Client: The target is an HTH araC/xylS-type domain-containing protein from Actinomycetes: MQPVVVCGTCELPAGAWMKEPATLAPLLEWINERLGEPVTVESLAAHAGISPRTLARRFADQLGTSPGQWLLAQRIATARDLLASSDLPLDAVARRVGLSSATNLRRRFLTIVGTTPGAYRRAFRDRS

The starting nanobody, numbered sequentially along its chain: EVQLVESGGGLVQAGGSLRLSCVASGIIYGLLIMAWYRQPPGNERDWVATILYGKTNYADSVKGRFTVSRDNAKNTLYLQMNSLEPEDTATYYCWDFYRNIWGQGTLVTVSS

Predicted structure:
């Protein structure tokens, strides 16, 4: 069988692995299904069965980021995909990804993506 | 569907440099968590470096020697590896954390 594109739960060729990322993969998948909910570092740590300090260390060691910064990045990446794939108003996009408002979404999206949500949506549609 | 392909590995003498590439189909990297990992022969896969919306972080063992960068026009993530040591010998993988996909890996061998 030819090696396939690797995912956190996908099988790899003999000798390959998913050790530390695989350990976090169920937690990260759990979070991605719940981005619109009031997820906190405390609730993530509780779900993982470890202290918030241990969680932060595992994120730093395994992912090179903090749980909070990672969560924000996931929310913005998901918002970007929703903007490209739907006509949802910005308030609905913000709610879907767990951001407090369209205003908060615009600010964070501009900071992280480098353009406004509206400009991004227009640029994607102009590619049609 | 997103696919990741690493390249740029090879044999290099200690003190040398290599630049690894990870080409992603159809992604704009400015929004995604991308990372480099490595698996030394007979050992576990270890985190090397992460880029998260422009911010970079490195494992202590590679700080000051390795640099992550990105070319959005080419959908390519790079790992510049300088001052290579035999302990850096490993198969290097890139990872798209948002989509939870890995590349196939590229072997780096550093001879003493």

Consultant: Every structure and binding outcome here is a prediction from a modeled interface, with nothing measured.

Client: The first round changes L to R at position 32, in the binder's CDR1, where leucine rests against target A77 and R80. Does that give better predicted affinity?

Consultant: No, far poorer, and the model cannot place the variant reliably. Arginine probably spoils a nonpolar contact while bringing positive charge up against target R80. The starting design remains the current lead.

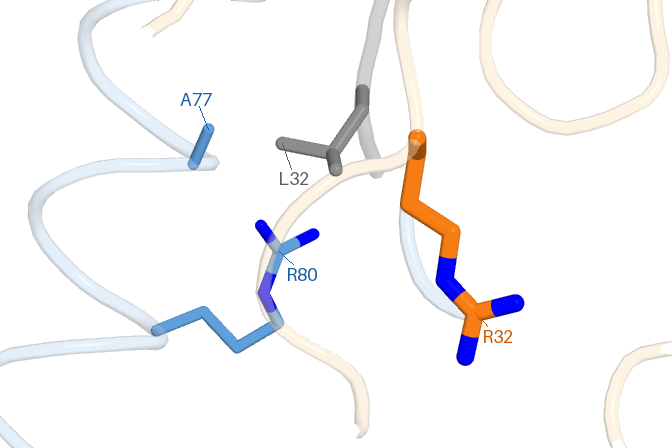
L to R at binder position 32 with target A77 and R80, showing, as in every close-up, the old side chain in gray, the new in orange and target residues in blue. Only one of the repeated predictions is pictured each time, with dashes for its possible hydrogen bonds; the text counts only contacts that most of the models share.

Client: Next is I to L at position 101, in CDR3, where isoleucine has no steady target contact. Real talk, is that bad news for binding?

Consultant: Yes, predicted binding suffers, and no dependable pose emerges, so isoleucine stays. The contacts don't explain this; its branched shape may support the loop.

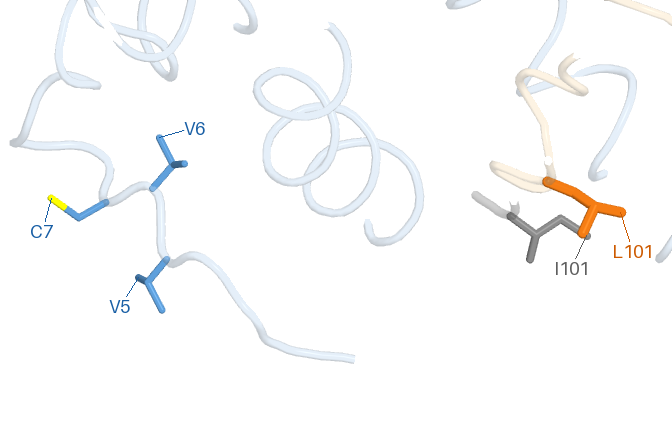
I to L at binder position 101, with target V5, V6 and C7.

Client: What about Y to F at position 53, in CDR2? Tyrosine lies against target A73 and I112. Does recognition improve?

Consultant: Yes, predicted recognition improves, making this the current lead. Phenylalanine keeps those contacts and adds target Q69 and L72. Without the hydroxyl, the ring probably settles more easily into this largely nonpolar patch between helices.

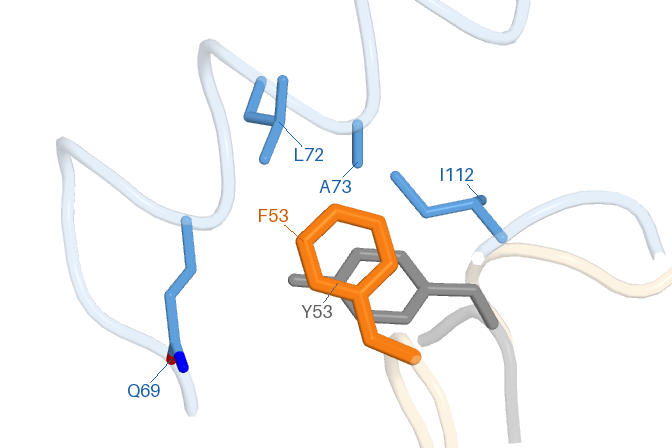
Y to F at binder position 53, with target Q69, L72, A73 and I112.

Client: Now R to K at position 99, in CDR3. In the current lead, arginine sits near the like charge of target R80. Is affinity better?

Consultant: No, predicted affinity is about equal, so arginine stays. Lysine forms a salt bridge with target D81, as arginine does in the starting design. Either positive side chain seems acceptable.

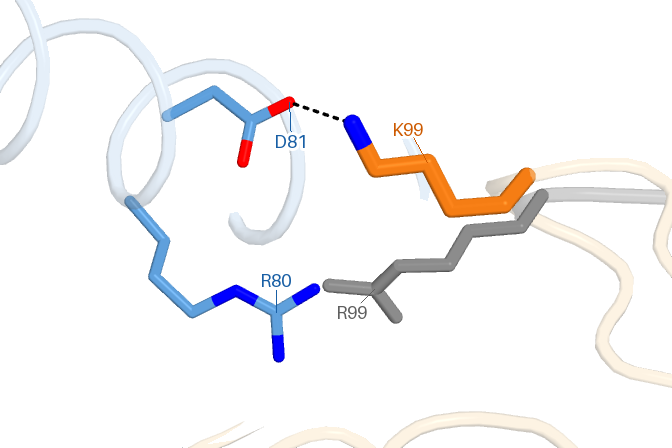
R to K at binder position 99, with target R80 and D81.

Client: Next door is Y to H at position 98. Tyrosine covers target A77, T78 and D81 and hydrogen-bonds to D81. Is that mutation bad news?

Consultant: No, the prediction is neutral, and tyrosine stays. Histidine still meets A77 and T78, and hydrogen-bonds to target Q74 and D81. Elsewhere, binder Y29 reaches target A123 and binder R99 pairs with D81. Another polar ring can apparently do this job.

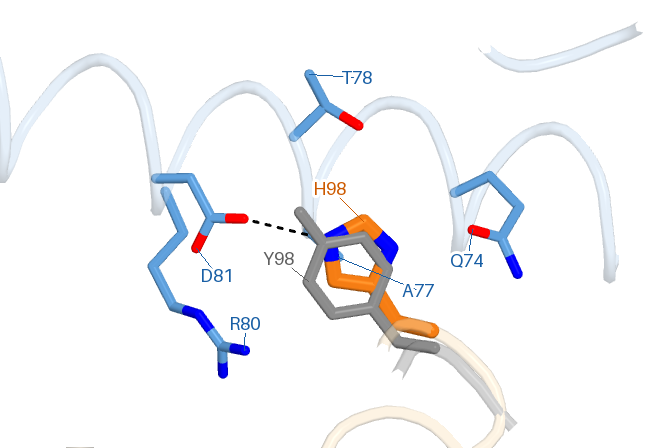
Y to H at binder position 98, with target Q74, A77, T78, R80 and D81.

Client: And Y to T at position 98, replacing that same ring and its bond to target D81? Does recognition improve?

Consultant: No, modeled recognition worsens. Threonine touches target A73 and A77 but loses T78 and D81. It is probably too short to span the helix surface as tyrosine and histidine do, so it is dropped.

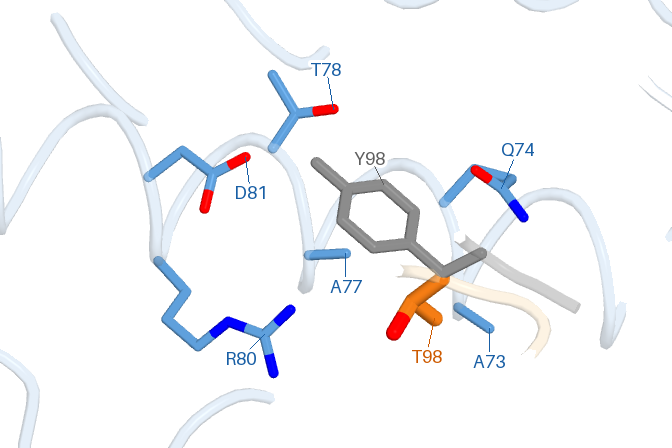
Y to T at binder position 98, with target A73, Q74, A77, T78, R80 and D81.

Client: Take I to Q at position 28, in CDR1, where isoleucine only grazes target R127. Does this beat the current lead's affinity?

Consultant: No, computed affinity is about equal, so the lead stands. Glutamine leans on target F124, and binder Y29 gains contact with target R80. These contacts at the rim seem to add little overall.

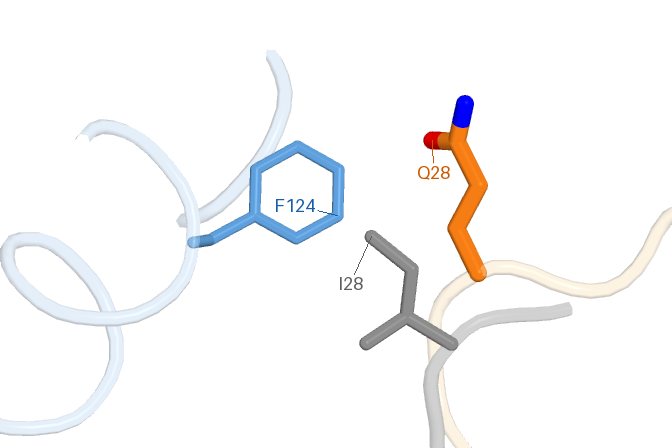
I to Q at binder position 28 with target F124, the old binder overlaid on the new pose.

Client: This round changes T to D at position 50, in CDR2. Threonine hydrogen-bonds to the backbone of target L63 and touches G64. Bad news?

Consultant: Yes, predicted binding suffers badly, with no trustworthy placement, so threonine stays. Aspartate cannot donate a hydrogen bond as the hydroxyl can, and burying its charge against the target backbone is probably costly.

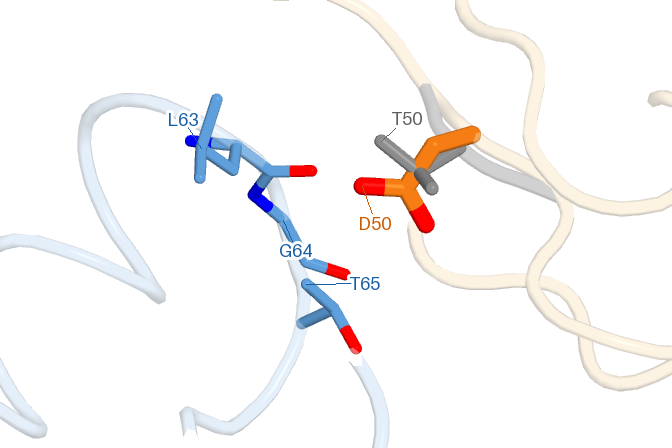
T to D at binder position 50 with target L63, G64 and T65, the variant overlaid on the earlier design's pose.

Client: What of R to L at position 99, removing the positive charge near target R80? Does that improve recognition?

Consultant: No, predicted recognition is far worse, and the docking becomes uncertain. Any relief from repulsion is apparently outweighed, perhaps because leucine cannot pair with target D81. Arginine stays.

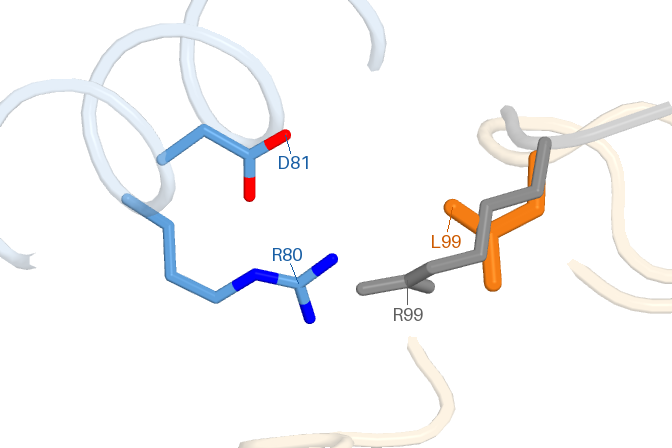
R to L at binder position 99 with target R80 and D81, the variant overlaid on the earlier design's pose.

Client: Then R to W at position 99, putting a large ring in place of the arginine beside target R80. Better affinity?

Consultant: No, far poorer in the prediction, again without a reliable pose, so it is discarded. Bulk and aromatic surface seem no substitute for positive charge.

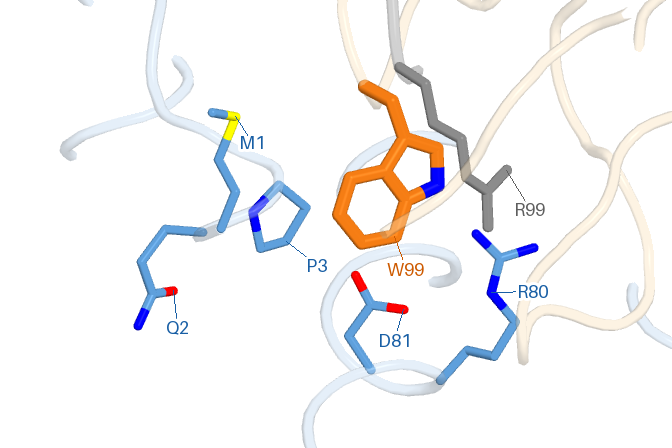
R to W at binder position 99, with target M1, Q2, P3, R80 and D81.

Client: Consider N to D at position 57, in CDR2. Asparagine hydrogen-bonds to the backbone of target G64. Honestly, does binding suffer?

Consultant: Yes, severely by prediction, and the model finds no convincing arrangement. The shapes are nearly identical, so the likely cause is trading an amide donor for a negative charge beside a backbone carbonyl. Asparagine stays.

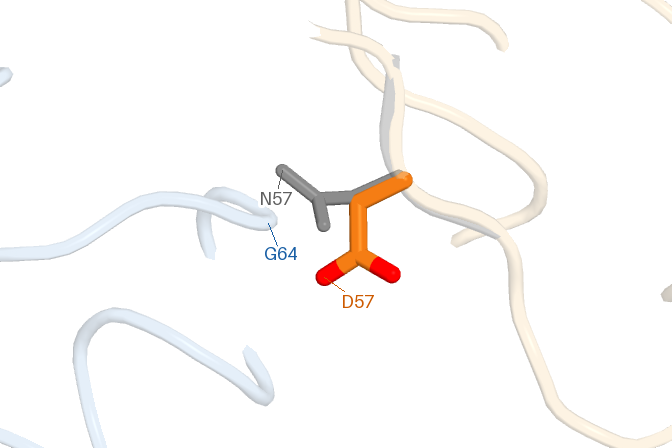
N to D at binder position 57 with target G64, the variant overlaid on the earlier design's pose.

Client: How about I to P at position 33, in CDR1, where isoleucine sits against target A73? Is the target recognized better?

Consultant: No, modeled recognition worsens, so isoleucine stays. Proline still touches A73, and binder R99 gains a salt bridge to target D81, so the contacts don't account for the drop. Proline may distort the binder's backbone.

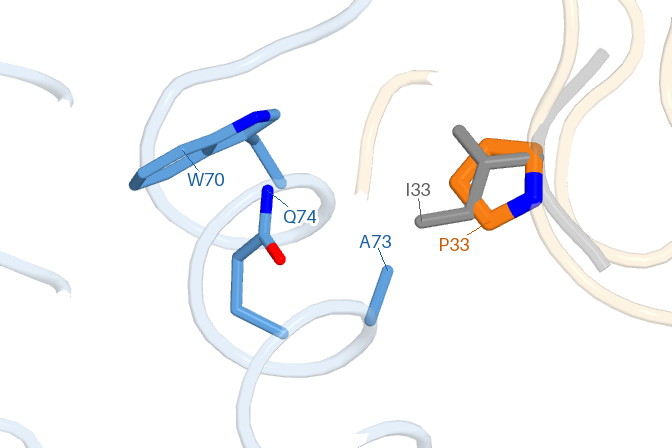
I to P at binder position 33, with target W70, A73 and Q74.

Client: Next, R to T at position 99 swaps the arginine near target R80 for something small and polar. Does affinity rise?

Consultant: No, predicted affinity falls sharply, and the pose is unresolved. Arginine stays. Of the replacements tried, only lysine holds up, which suggests a need for a long, positive side chain.

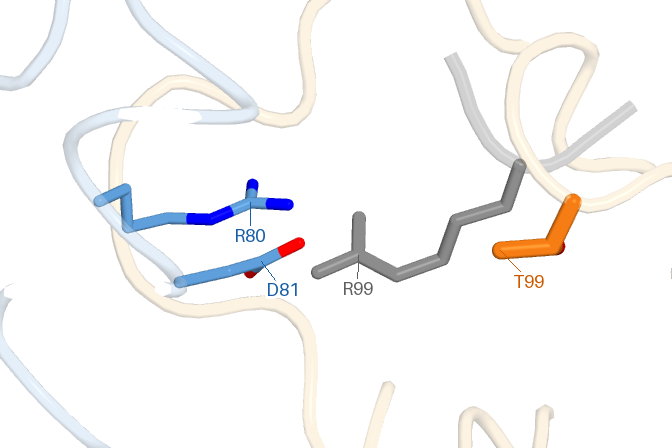
R to T at binder position 99, with target R80 and D81.

Client: Now T to N at position 50, where threonine bonds to the target's L63 backbone and nestles against G64. Real talk, bad news?

Consultant: Yes, computed binding suffers heavily, with no dependable docking. Asparagine is neutral and can donate hydrogen bonds, so charge alone is unlikely to explain this position. Threonine's compact shape and hydroxyl placement probably matter, and it stays.

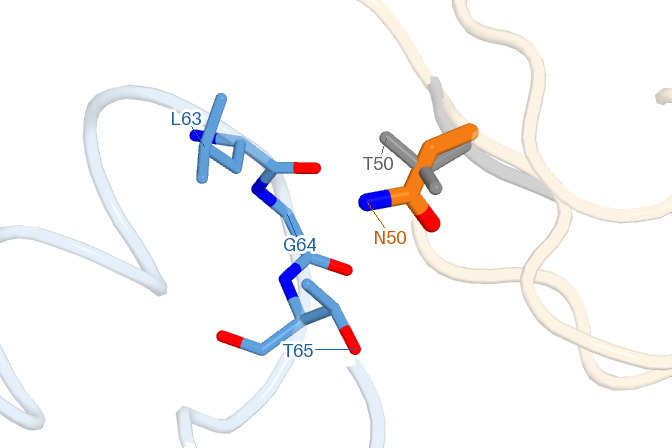
T to N at binder position 50 with target L63, G64 and T65, the variant overlaid on the earlier design's pose.

Client: What about I to E at position 27, a CDR1 residue with no consistent target contact? Does recognition improve?

Consultant: No, predicted recognition is essentially unaffected, and the lead stands. Glutamate only brushes target R80. The pose shifts, bringing binder Y93 onto target W17 and binder W102 onto target M18, without net benefit. This position probably lies too far out to matter much.

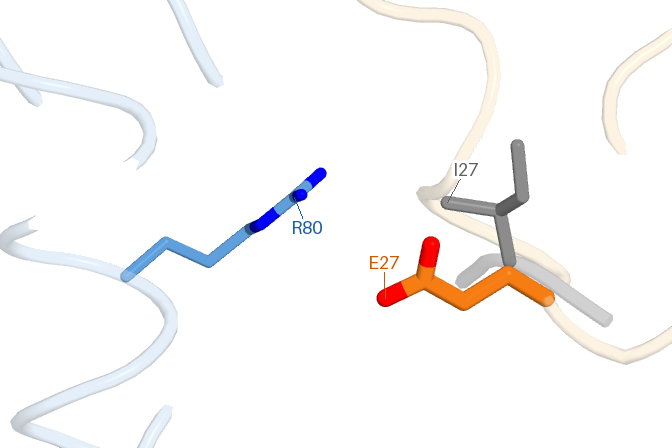
I to E at binder position 27, with target R80.

Client: Take F to M at position 97, in CDR3. Phenylalanine presses against target L63 and W70. Is affinity better than the current lead's?

Consultant: Yes, predicted affinity is better, and this becomes the current lead, retaining F53. Methionine keeps L63 but gives up W70, while binder F53 trades target L72 for I76. A slimmer, flexible nonpolar chain may let the surfaces seat better, though the contacts alone don't establish that.

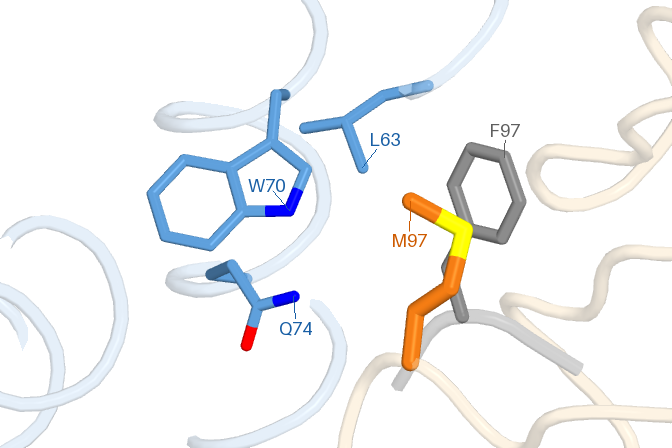
F to M at binder position 97, with target L63, W70 and Q74.

Client: Next is Y to W at position 29, in CDR1. Tyrosine lies against target A84 and F124, and its backbone hydrogen-bonds to target R80. Is that bad for binding?

Consultant: No, it's neutral news in the model, so tyrosine stays. The pose shifts, but tryptophan keeps the same contacts. Either ring seems to cover the patch, and the backbone bond needs no particular side chain.

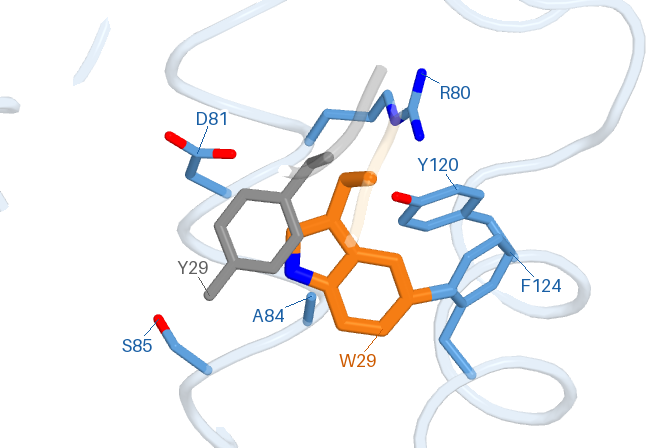
Y to W at binder position 29, with target R80, D81, A84, S85, Y120 and F124.

Client: And I to V at position 33, where isoleucine now contacts target A73 and Q74? Does that improve recognition?

Consultant: No, predicted recognition is about the same, and isoleucine stays. Valine only skims both residues. Given the proline result, preserving backbone shape may matter more here than close packing.

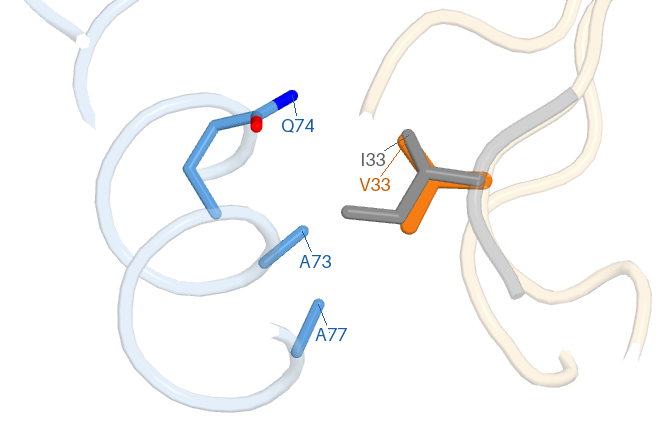
I to V at binder position 33, with target A73, Q74 and A77.

Client: Which design comes out best overall?

Consultant: The one with Y to F at position 53 and F to M at position 97. It is predicted to bind far better than the start, with moderate confidence in the modeled interface.

Its sequence is: EVQLVESGGGLVQAGGSLRLSCVASGIIYGLLIMAWYRQPPGNERDWVATILFGKTNYADSVKGRFTVSRDNAKNTLYLQMNSLEPEDTATYYCWDMYRNIWGQGTLVTVSS

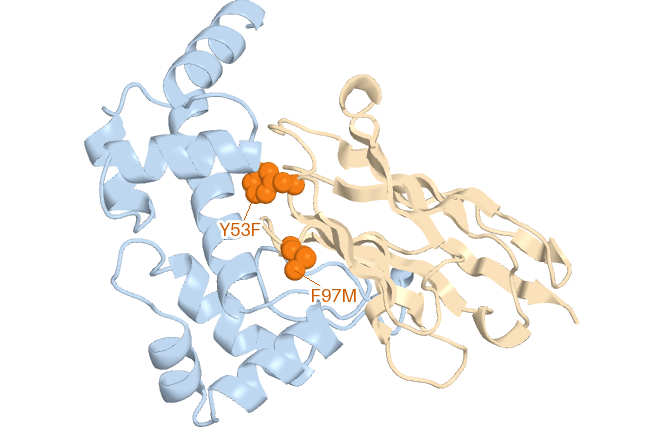
The final complex, with the target in pale blue, the binder in pale orange and the side chains that differ from the start as orange spheres.

Client: So what does this target want from a binder?

Consultant: The predictions favor well-fitted nonpolar contacts on its helices: binder F53 against target A73, I76, A77 and I112, and flexible binder M97 against target L63. Binder W47 and W95 also cover L63, though neither is varied. The target backbone at L63 and G64 appears to need precisely placed, neutral hydrogen-bond partners, supplied by binder T50 and N57.

Around target R80 and D81, the predictions favor leucine at binder position 32, a hydrogen-bonding ring at 98, and arginine or lysine at 99, even though R99 shows no steady contact in the final model. Binder position 29 accepts tyrosine or tryptophan, 33 accepts isoleucine or valine, and 27 and 28 tolerate the polar replacements tried.

On the binder, the predictions argue against arginine at 32, proline at 33, aspartate or asparagine at 50, aspartate at 57, a short side chain at 98, an uncharged one at 99, and even the modest change to leucine at 101.